Nanobody design against a MarR family regulator from Holdemania

A proline set within a helix was the most distinctive residue of the site, with its nonpolar ring facing the binder and a neighboring loop completing the surface. The target was a MarR family winged helix-turn-helix transcriptional regulator from Holdemania, possibly one domain of it, and the binder was a 112-residue nanobody. All structures here were modeled, so every effect on binding is a prediction and none a measurement.

Target sequence: MFKIKKALVSTNTKIYRTPFSPNEMNLLIFLSNNPHMDTAKVLTVTLGVSKSLVCRSVDSLMQKGYLRGEVDPRDHRITHLILTEKAAPIIQTLQENWTRFAQRVTQAISQEDLETYKRVNQQLIQNIQRLADADFDREETIEK

Starting nanobody: EVQLVESGGGLVQAGGSLRLSCVASGITIGSSQLAWYRQPPGNERDWVATIYKDKPYYADSVKGRFTVSRDNAKNTLYLQMNSLEPEDTATYYCWDFSYNIWGQGTLVTVSS

Predicted complex (target, then binder):
């Protein structure tokens, strides 16, 4: 499922040399794909890493000129994180590295098997959610 | 060994032009993301331009005046600098993204 996530990240980093930590790379790619989710709090929750690691990574990327902050005009406790023009070619390289890596990792796996894996994974997530929502009708069998 | 060697710097009058070169060895620049930075006297290095997959990117301060390009046959990155201003005075460095290595720099002095 995603139990090999550490191995994927470690192997990708060894193959594709970059001057960024794994958390910095993840932050850049995430913000590129989700520009509206641009605060340290949201990043901490959605990336599932410590607040201190997010803050260090944000500070490092700002120091390097890849990120800038804009204080929210309605709530000065909130800083919005904005990718700079300097970041664009970096993010393109990082995304292409992951695309090439994914192609190599899934080599010799049919498109049909990949779609089946994706469907099964989605069903597992739905089943886990149903169990977590324990207030559903206890008399009802699981229906799809 | 991966090396980057810049050349082409010198003294030039305001409004003039220079072309900088960065010769790479130990890597093939056609597959690399390469950039120009500059360090004005007494200041930190500032990003100038990047080239990746033949697409150039520029800092606002140099757009329209500078052109980054590469020659894969010569394994060389270029920076064409036109309409030079005294504020362009700096040591110019070539940088490789993947190896995080810098050249030794080439000094550009723009006099009024």
């Amino acid at each position: 499922m995603f139990k090999i996530k550490k191995a994927l990240v470690s192997t990708n980093t060894k193959i594709y040399r970059t001057p960024f930590s794994p958390n910095e790379m993840n932050l850049l790619i995430f913000l590129s794909n989700n520009p509206h989710m641009d605060t340290a709090k949201v990043l901490t929750v959605t990336l599932g890493v410590s607040k201190s690691l997010v803050c260090r990574s944000v500070d490092s990327l700002m120091q390097k000129g890849y990120l800038r902050g804009e204080v929210d005009p309605r709530d000065h406790r909130i800083t919005h994180l904005i990718l700079t023009e300097k970041a664009a070619p970096i993010i393109q390289t990082l995304q292409e590295n992951w695309t090439r890596f994914a192609q190599r990792v899934t080599q010799a796996i049919s498109q049909e098997d990949l779609e089946t894996y994706k469907r099964v994974n989605q069903q597992l997530i739905q089943n886990i959610q149903r169990l977590a929502d324990a207030d559903f009708d206890r008399e009802e069998t699981i229906e799809k | 060994e991966v090396q980057l060697v810049e050349s082409g710097g010198g003294l030039v009058q305001a409004g003039g032009s220079l072309r900088l070169s960065c010769v790479a060895s130990g890597i093939t620049i056609g597959s690399s993301q390469l950039a120009w930075y500059r360090q004005p006297p007494g200041n930190e290095r500032d990003w100038v331009a990047t080239i990746y997959k033949d697409k150039p990117y520029y800092a606002d301060s140099v757009k329209g005046r500078f052109t980054v390009s590469r020659d894969n046959a010569k394994n060389t990155l270029y920076l064409q600098m036109n309409s030079l201003e005294p504020e362009d005075t700096a040591t110019y460095y070539c940088w490789d993204f993947s190896y995080n290595i810098w050249g030794q720099g080439t000094l550009v002095t723009v006099s009024s």

Numbering is sequential along each chain and follows no antibody scheme. The proline was the target's Pro89, in a helical stretch from Glu85 to Glu96, and the loop ran from Arg17 to Phe20. The nanobody met the helix with Gln33 of CDR1, with Thr50, Tyr52, Lys53 and Tyr57 of CDR2, and with the framework's Tyr37 and Trp47. Its CDR3 lay against the loop, with Phe97 also reaching the helix. Each candidate was made from the incumbent, the best design up to that point, and compared with it.

Taken alone, the substitution of serine 98 to threonine left predicted binding about as tight as the incumbent's. In CDR3, the serine had only grazed the target's Arg17 and Thr18, and the threonine grazed just Arg17. An extra methyl group at the rim apparently had little to act on, and the starting design remained the incumbent.

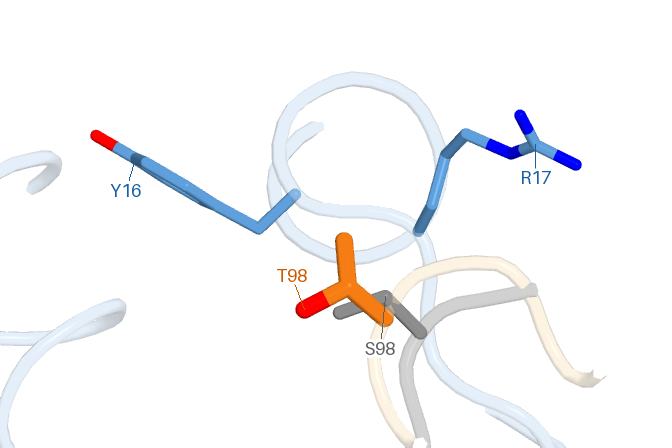
Serine 98 to threonine near the target's Tyr16 and Arg17, with the old side chain gray, the new one orange and target residues blue. Throughout, dashed lines are the polar contacts of just the one model drawn; the text follows the consensus of the predictions, so the two can differ.

The next candidate changed serine 32 to alanine, and modeled affinity improved. Neither side chain made lasting contact with the target from this CDR1 position, and the binder's Trp95 actually lost its packing against the target's Pro19. The contacts did not explain the gain, although an effect on the shape of CDR1 was possible. Ala32 was carried forward.

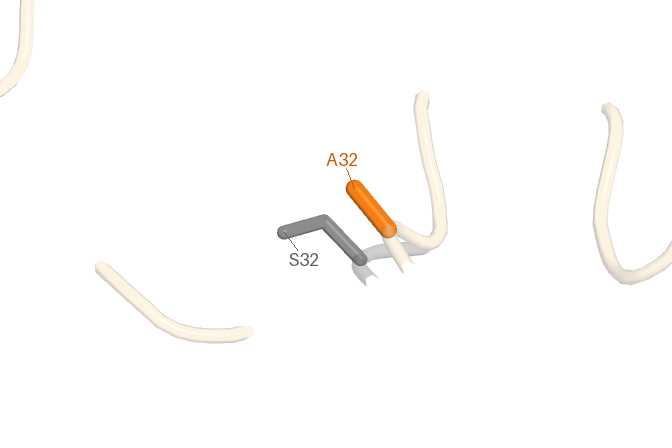
Serine 32 to alanine, with no target residue close enough to be drawn.

When the substitution of tyrosine 52 to asparagine was applied, predicted binding went down. The CDR2 tyrosine had lain across the target's Gln92, Thr93 and Glu96 and hydrogen bonded to Glu96. Asparagine gave up those interactions for hydrogen bonds to Thr93 and the backbone of Pro89. Broad ring contact along the helix seemed to be worth more than the new polar bonds, and the tyrosine stayed.

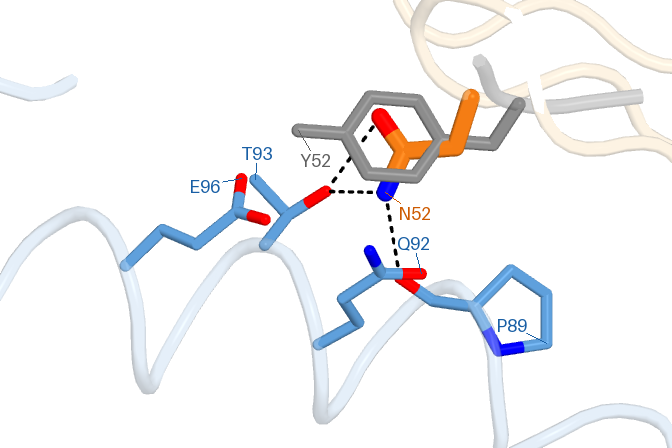
Tyrosine 52 to asparagine beside the target's Pro89, Gln92, Thr93 and Glu96.

Phenylalanine 97 to isoleucine was tried, and binding dropped sharply in the model. The ring had bridged both parts of the target site, touching Thr18, Pro19 and Phe20 in the loop and Ile90 and Thr93 in the helix. The candidate could not be placed reliably and was set aside. Isoleucine is also hydrophobic, but its shorter, branched shape probably could not span the same space.

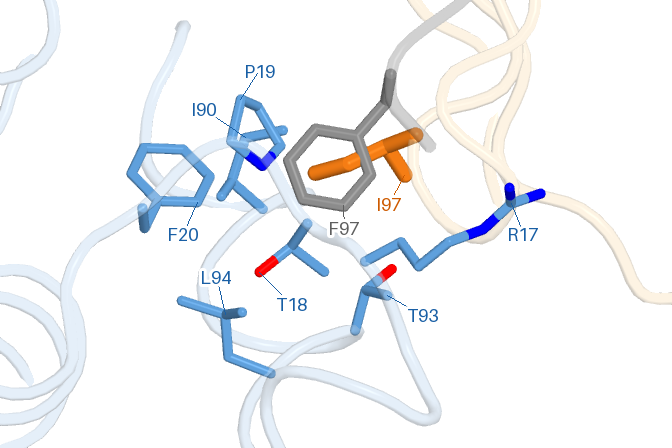
Phenylalanine 97 to isoleucine among the target's Thr18, Pro19, Phe20, Ile90 and Thr93.

For glutamine 33 to leucine, predicted affinity fell steeply. The glutamine had rested against the target's Pro89 and Ile90 while hydrogen bonding to Thr93 and the Pro89 backbone. Leucine can form neither bond, and the model found no convincing arrangement of the complex. This incumbent may have depended on those bonds to hold its position, and it kept Gln33.

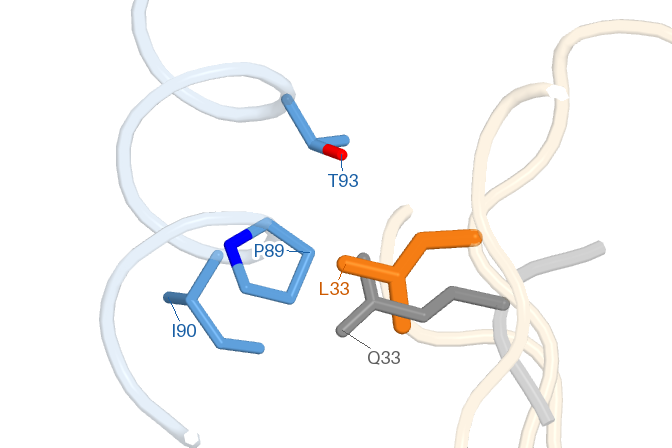
Glutamine 33 to leucine beside the target's Pro89, Ile90 and Thr93.

On its own, tyrosine 57 to lysine gave a candidate expected to bind far less tightly than the incumbent. The CDR2 ring had covered the target's Ala88 and Pro89, a small nonpolar patch well suited to a flat aromatic face. A flexible, charged lysine was presumably a poor cover for it. No dependable binding position emerged, and the substitution was dropped.

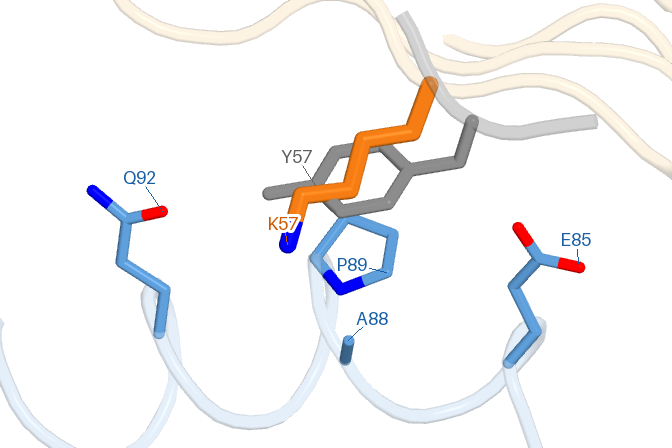
Tyrosine 57 to lysine near the target's Glu85, Ala88, Pro89 and Gln92.

Another candidate paired phenylalanine 97 to leucine with serine 98 to tryptophan, and modeled affinity worsened greatly. It removed the ring between the target's loop and helix and put a bulky side chain where serine had only brushed Arg17 and Thr18. Its placement was uncertain, and neither substitution was kept. The result echoed that of isoleucine at position 97, though the tryptophan could also have been responsible.

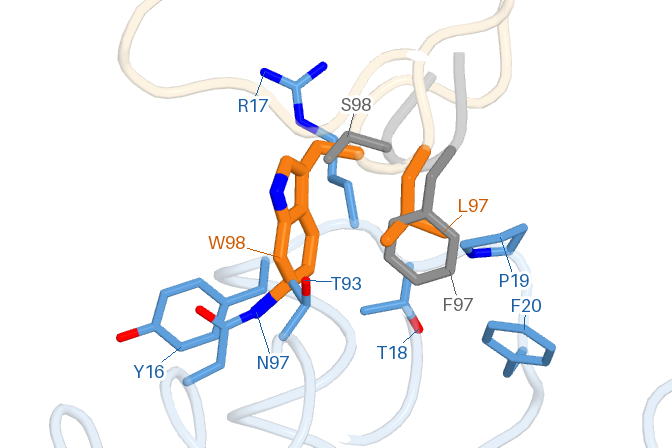
Phenylalanine 97 to leucine and serine 98 to tryptophan near the target's Arg17, Thr18, Pro19, Phe20 and Thr93.

With tyrosine 52 to glutamate and asparagine 100 to aspartate applied together, predicted binding went far down. The tyrosine had packed along the target's helix and bonded to Glu96, while the CDR3 asparagine had touched Pro19. The model could not settle the candidate on the target. Repulsion from Glu96 and an unpaired charge beside Pro19 were both plausible causes, and the incumbent stood.

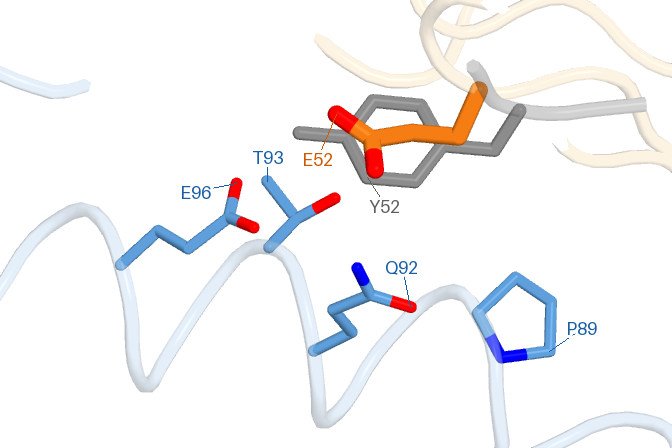
Tyrosine 52 to glutamate, one of the two substitutions, beside the target's Pro89, Gln92, Thr93 and Glu96.

Phenylalanine 97 to tyrosine was tried, and binding rose according to the model. The ring kept its contacts with the target's Thr18, Pro19, Phe20, Ile90 and Thr93, and the residue gained a hydrogen bond to Thr18. The added hydroxyl probably supplied a polar anchor at no cost in packing. Tyr97 joined Ala32 in the new incumbent.

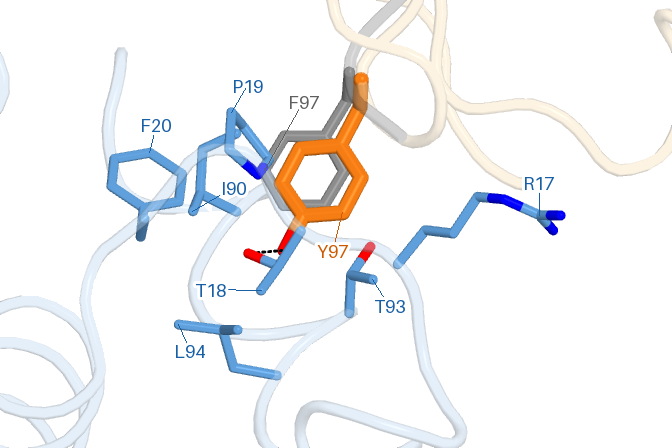
Phenylalanine 97 to tyrosine among the target's Thr18, Pro19, Phe20, Ile90 and Thr93.

For tyrosine 58 to lysine with tyrosine 99 to leucine, predicted affinity went down. Position 58, in CDR2, made only glancing contact with the target's Glu85 before and after. In CDR3, Tyr99 had lain against the target's Arg17, whereas leucine held no lasting contact. Aromatic rings pair well with arginine, so that loss was the likelier cause, but the substitutions were not tested separately. Neither was kept.

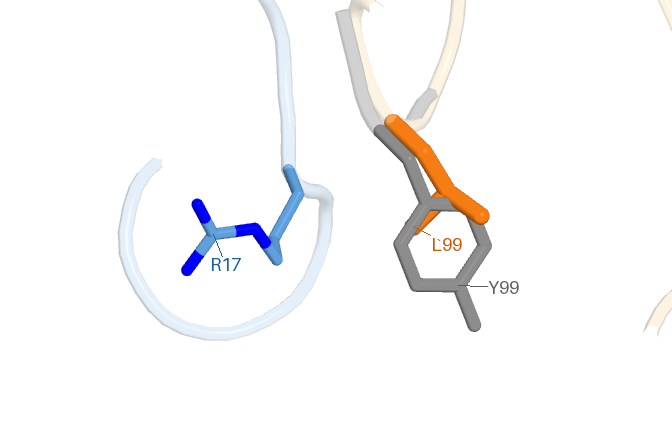
Tyrosine 99 to leucine, one of the two substitutions, beside the target's Arg17.

Taken alone on the incumbent that now carried Tyr97, glutamine 33 to leucine was predicted to bind about as tightly. The glutamine's hydrogen bonds to the target's Pro89 backbone and Thr93 gave way to leucine packing against Pro89, Ile90 and Thr93, and the binder's Tyr52 picked up a bond to Thr93. Only position 97 differed from the earlier Leu33 candidate, which suggested that Tyr97 had made the glutamine's bonds dispensable. The incumbent was unchanged.

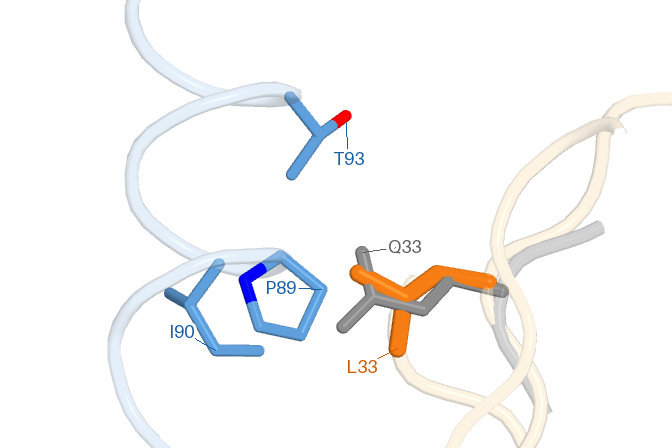
Glutamine 33 to leucine in the Tyr97 design, beside the target's Pro89, Ile90 and Thr93.

The next candidate combined tyrosine 52 to aspartate with serine 98 to proline, and modeled affinity worsened severely. An acid again replaced the ring that had contacted the target's Gln92, Thr93 and Glu96. Proline, at a position that had merely skimmed Arg17 and Thr18, could also have distorted the backbone next to the binder's Tyr97. No reliable complex was available to distinguish these effects, and both substitutions were discarded.

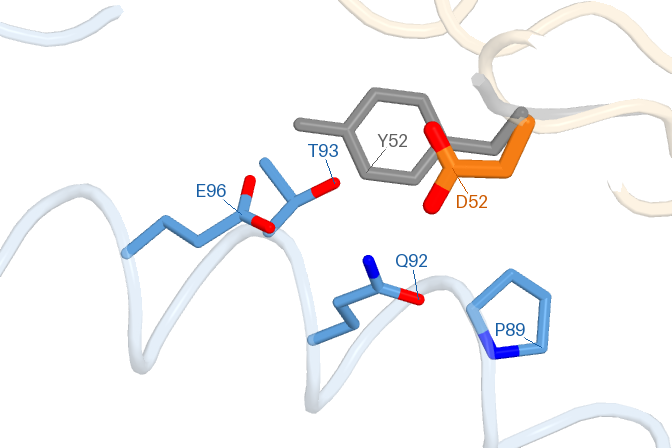
Tyrosine 52 to aspartate, laid onto the earlier design's pose, near the target's Pro89, Gln92, Thr93 and Glu96.

When tyrosine 57 to isoleucine and asparagine 100 to valine were applied, predicted binding fell a long way. Branched aliphatic side chains replaced the ring over the target's Ala88 and Pro89 and the amide against Pro19. The candidate had no well-defined position on the target and was not kept. As with lysine, losing the ring at position 57 may have been costly, although the valine could have contributed.

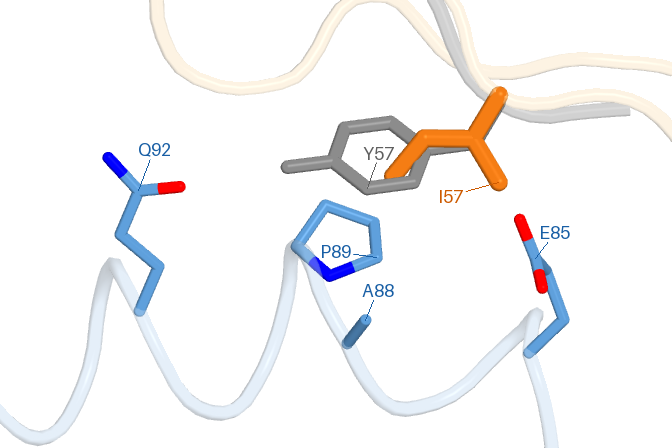
Tyrosine 57 to isoleucine, laid onto the earlier design's pose, near the target's Glu85, Ala88, Pro89 and Gln92.

Glutamine 33 to leucine was tried with tyrosine 57 to tryptophan, and binding rose in the model. Leucine traded the glutamine's hydrogen bonds for packing against the target's Pro89 and Ile90, and tryptophan covered Ala88 and Pro89 as tyrosine had. Since Leu33 alone had been neutral on this incumbent, the gain pointed to Trp57, by itself or in concert with the leucine. Its larger ring may have covered the patch more fully. Both substitutions were carried forward.

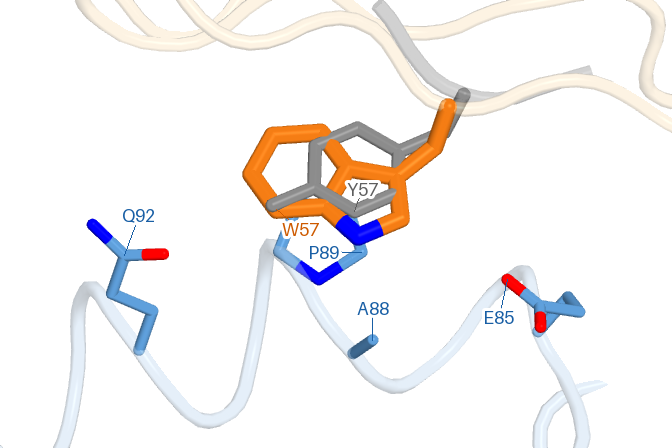
Tyrosine 57 to tryptophan, one of the two substitutions, near the target's Glu85, Ala88, Pro89 and Gln92.

For serine 31 to threonine with tyrosine 97 to phenylalanine, predicted affinity dropped steeply. Position 31, in CDR1, had no persistent target contact in either form. Phenylalanine kept the ring's packing and also reached the target's Leu94, but lost the hydrogen bond to Thr18. Elsewhere, the binder's Trp95 regained contact with the target's Pro19, and its Ser98 formed a backbone-to-backbone hydrogen bond with the target's Arg17, while its Tyr99 came away from that arginine. The result fitted the earlier sign that Leu33 needed Tyr97, though a role for Thr31 could not be excluded. The incumbent was retained.

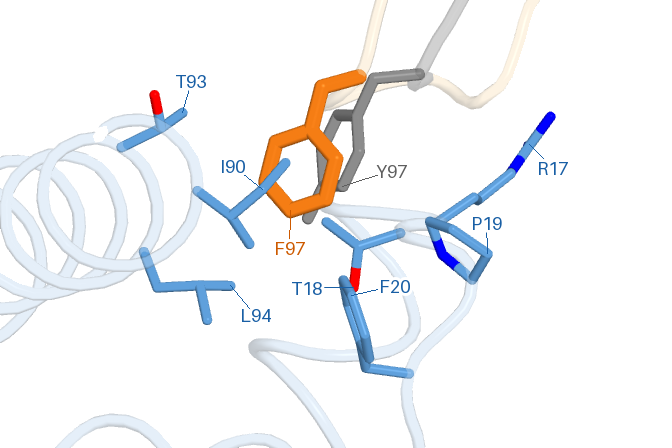
Tyrosine 97 to phenylalanine, one of the two substitutions, among the target's Thr18, Pro19, Phe20, Ile90, Thr93 and Leu94.

The best design overall carried Ala32, Leu33, Trp57 and Tyr97. It was predicted to bind far better than the starting nanobody, with moderate confidence in its modeled interface.

Final nanobody: EVQLVESGGGLVQAGGSLRLSCVASGITIGSALLAWYRQPPGNERDWVATIYKDKPWYADSVKGRFTVSRDNAKNTLYLQMNSLEPEDTATYYCWDYSYNIWGQGTLVTVSS

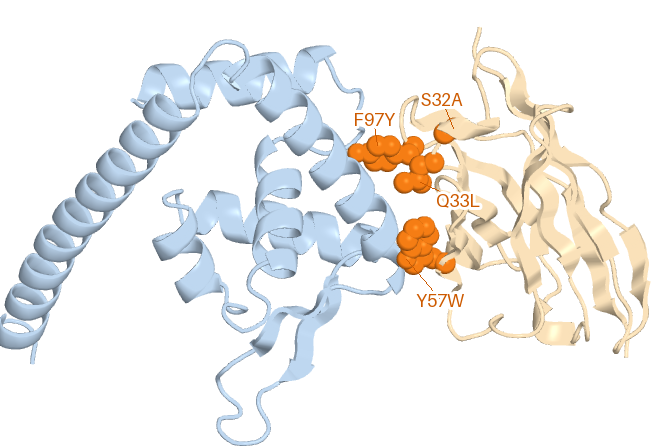
The final complex, with the target pale blue, the binder pale orange and the side chains that differ from the start shown as orange spheres.

For this target, the predictions favored aromatic side chains at three binder positions. Position 97 did best with tyrosine, bridging the target's loop and helix and bonding to Thr18. Position 57 favored a large ring over Ala88 and Pro89, with tryptophan in the best design, and position 52 favored tyrosine along Gln92, Thr93 and Glu96. Position 33 accepted glutamine, or leucine when Tyr97 was present, and alanine was preferred at 32 for reasons the contacts left open. Weaker evidence supported keeping Tyr99 against the target's Arg17 and Asn100 against its Pro19. The binder's Lys53 salt bridge to Glu96, its Thr50 against Pro89, and its Tyr37 and Trp47 against Lys86 persisted but were never varied. The predictions argued against replacing the three central rings with aliphatic, small polar or charged residues, and against pairing Leu33 with Phe97.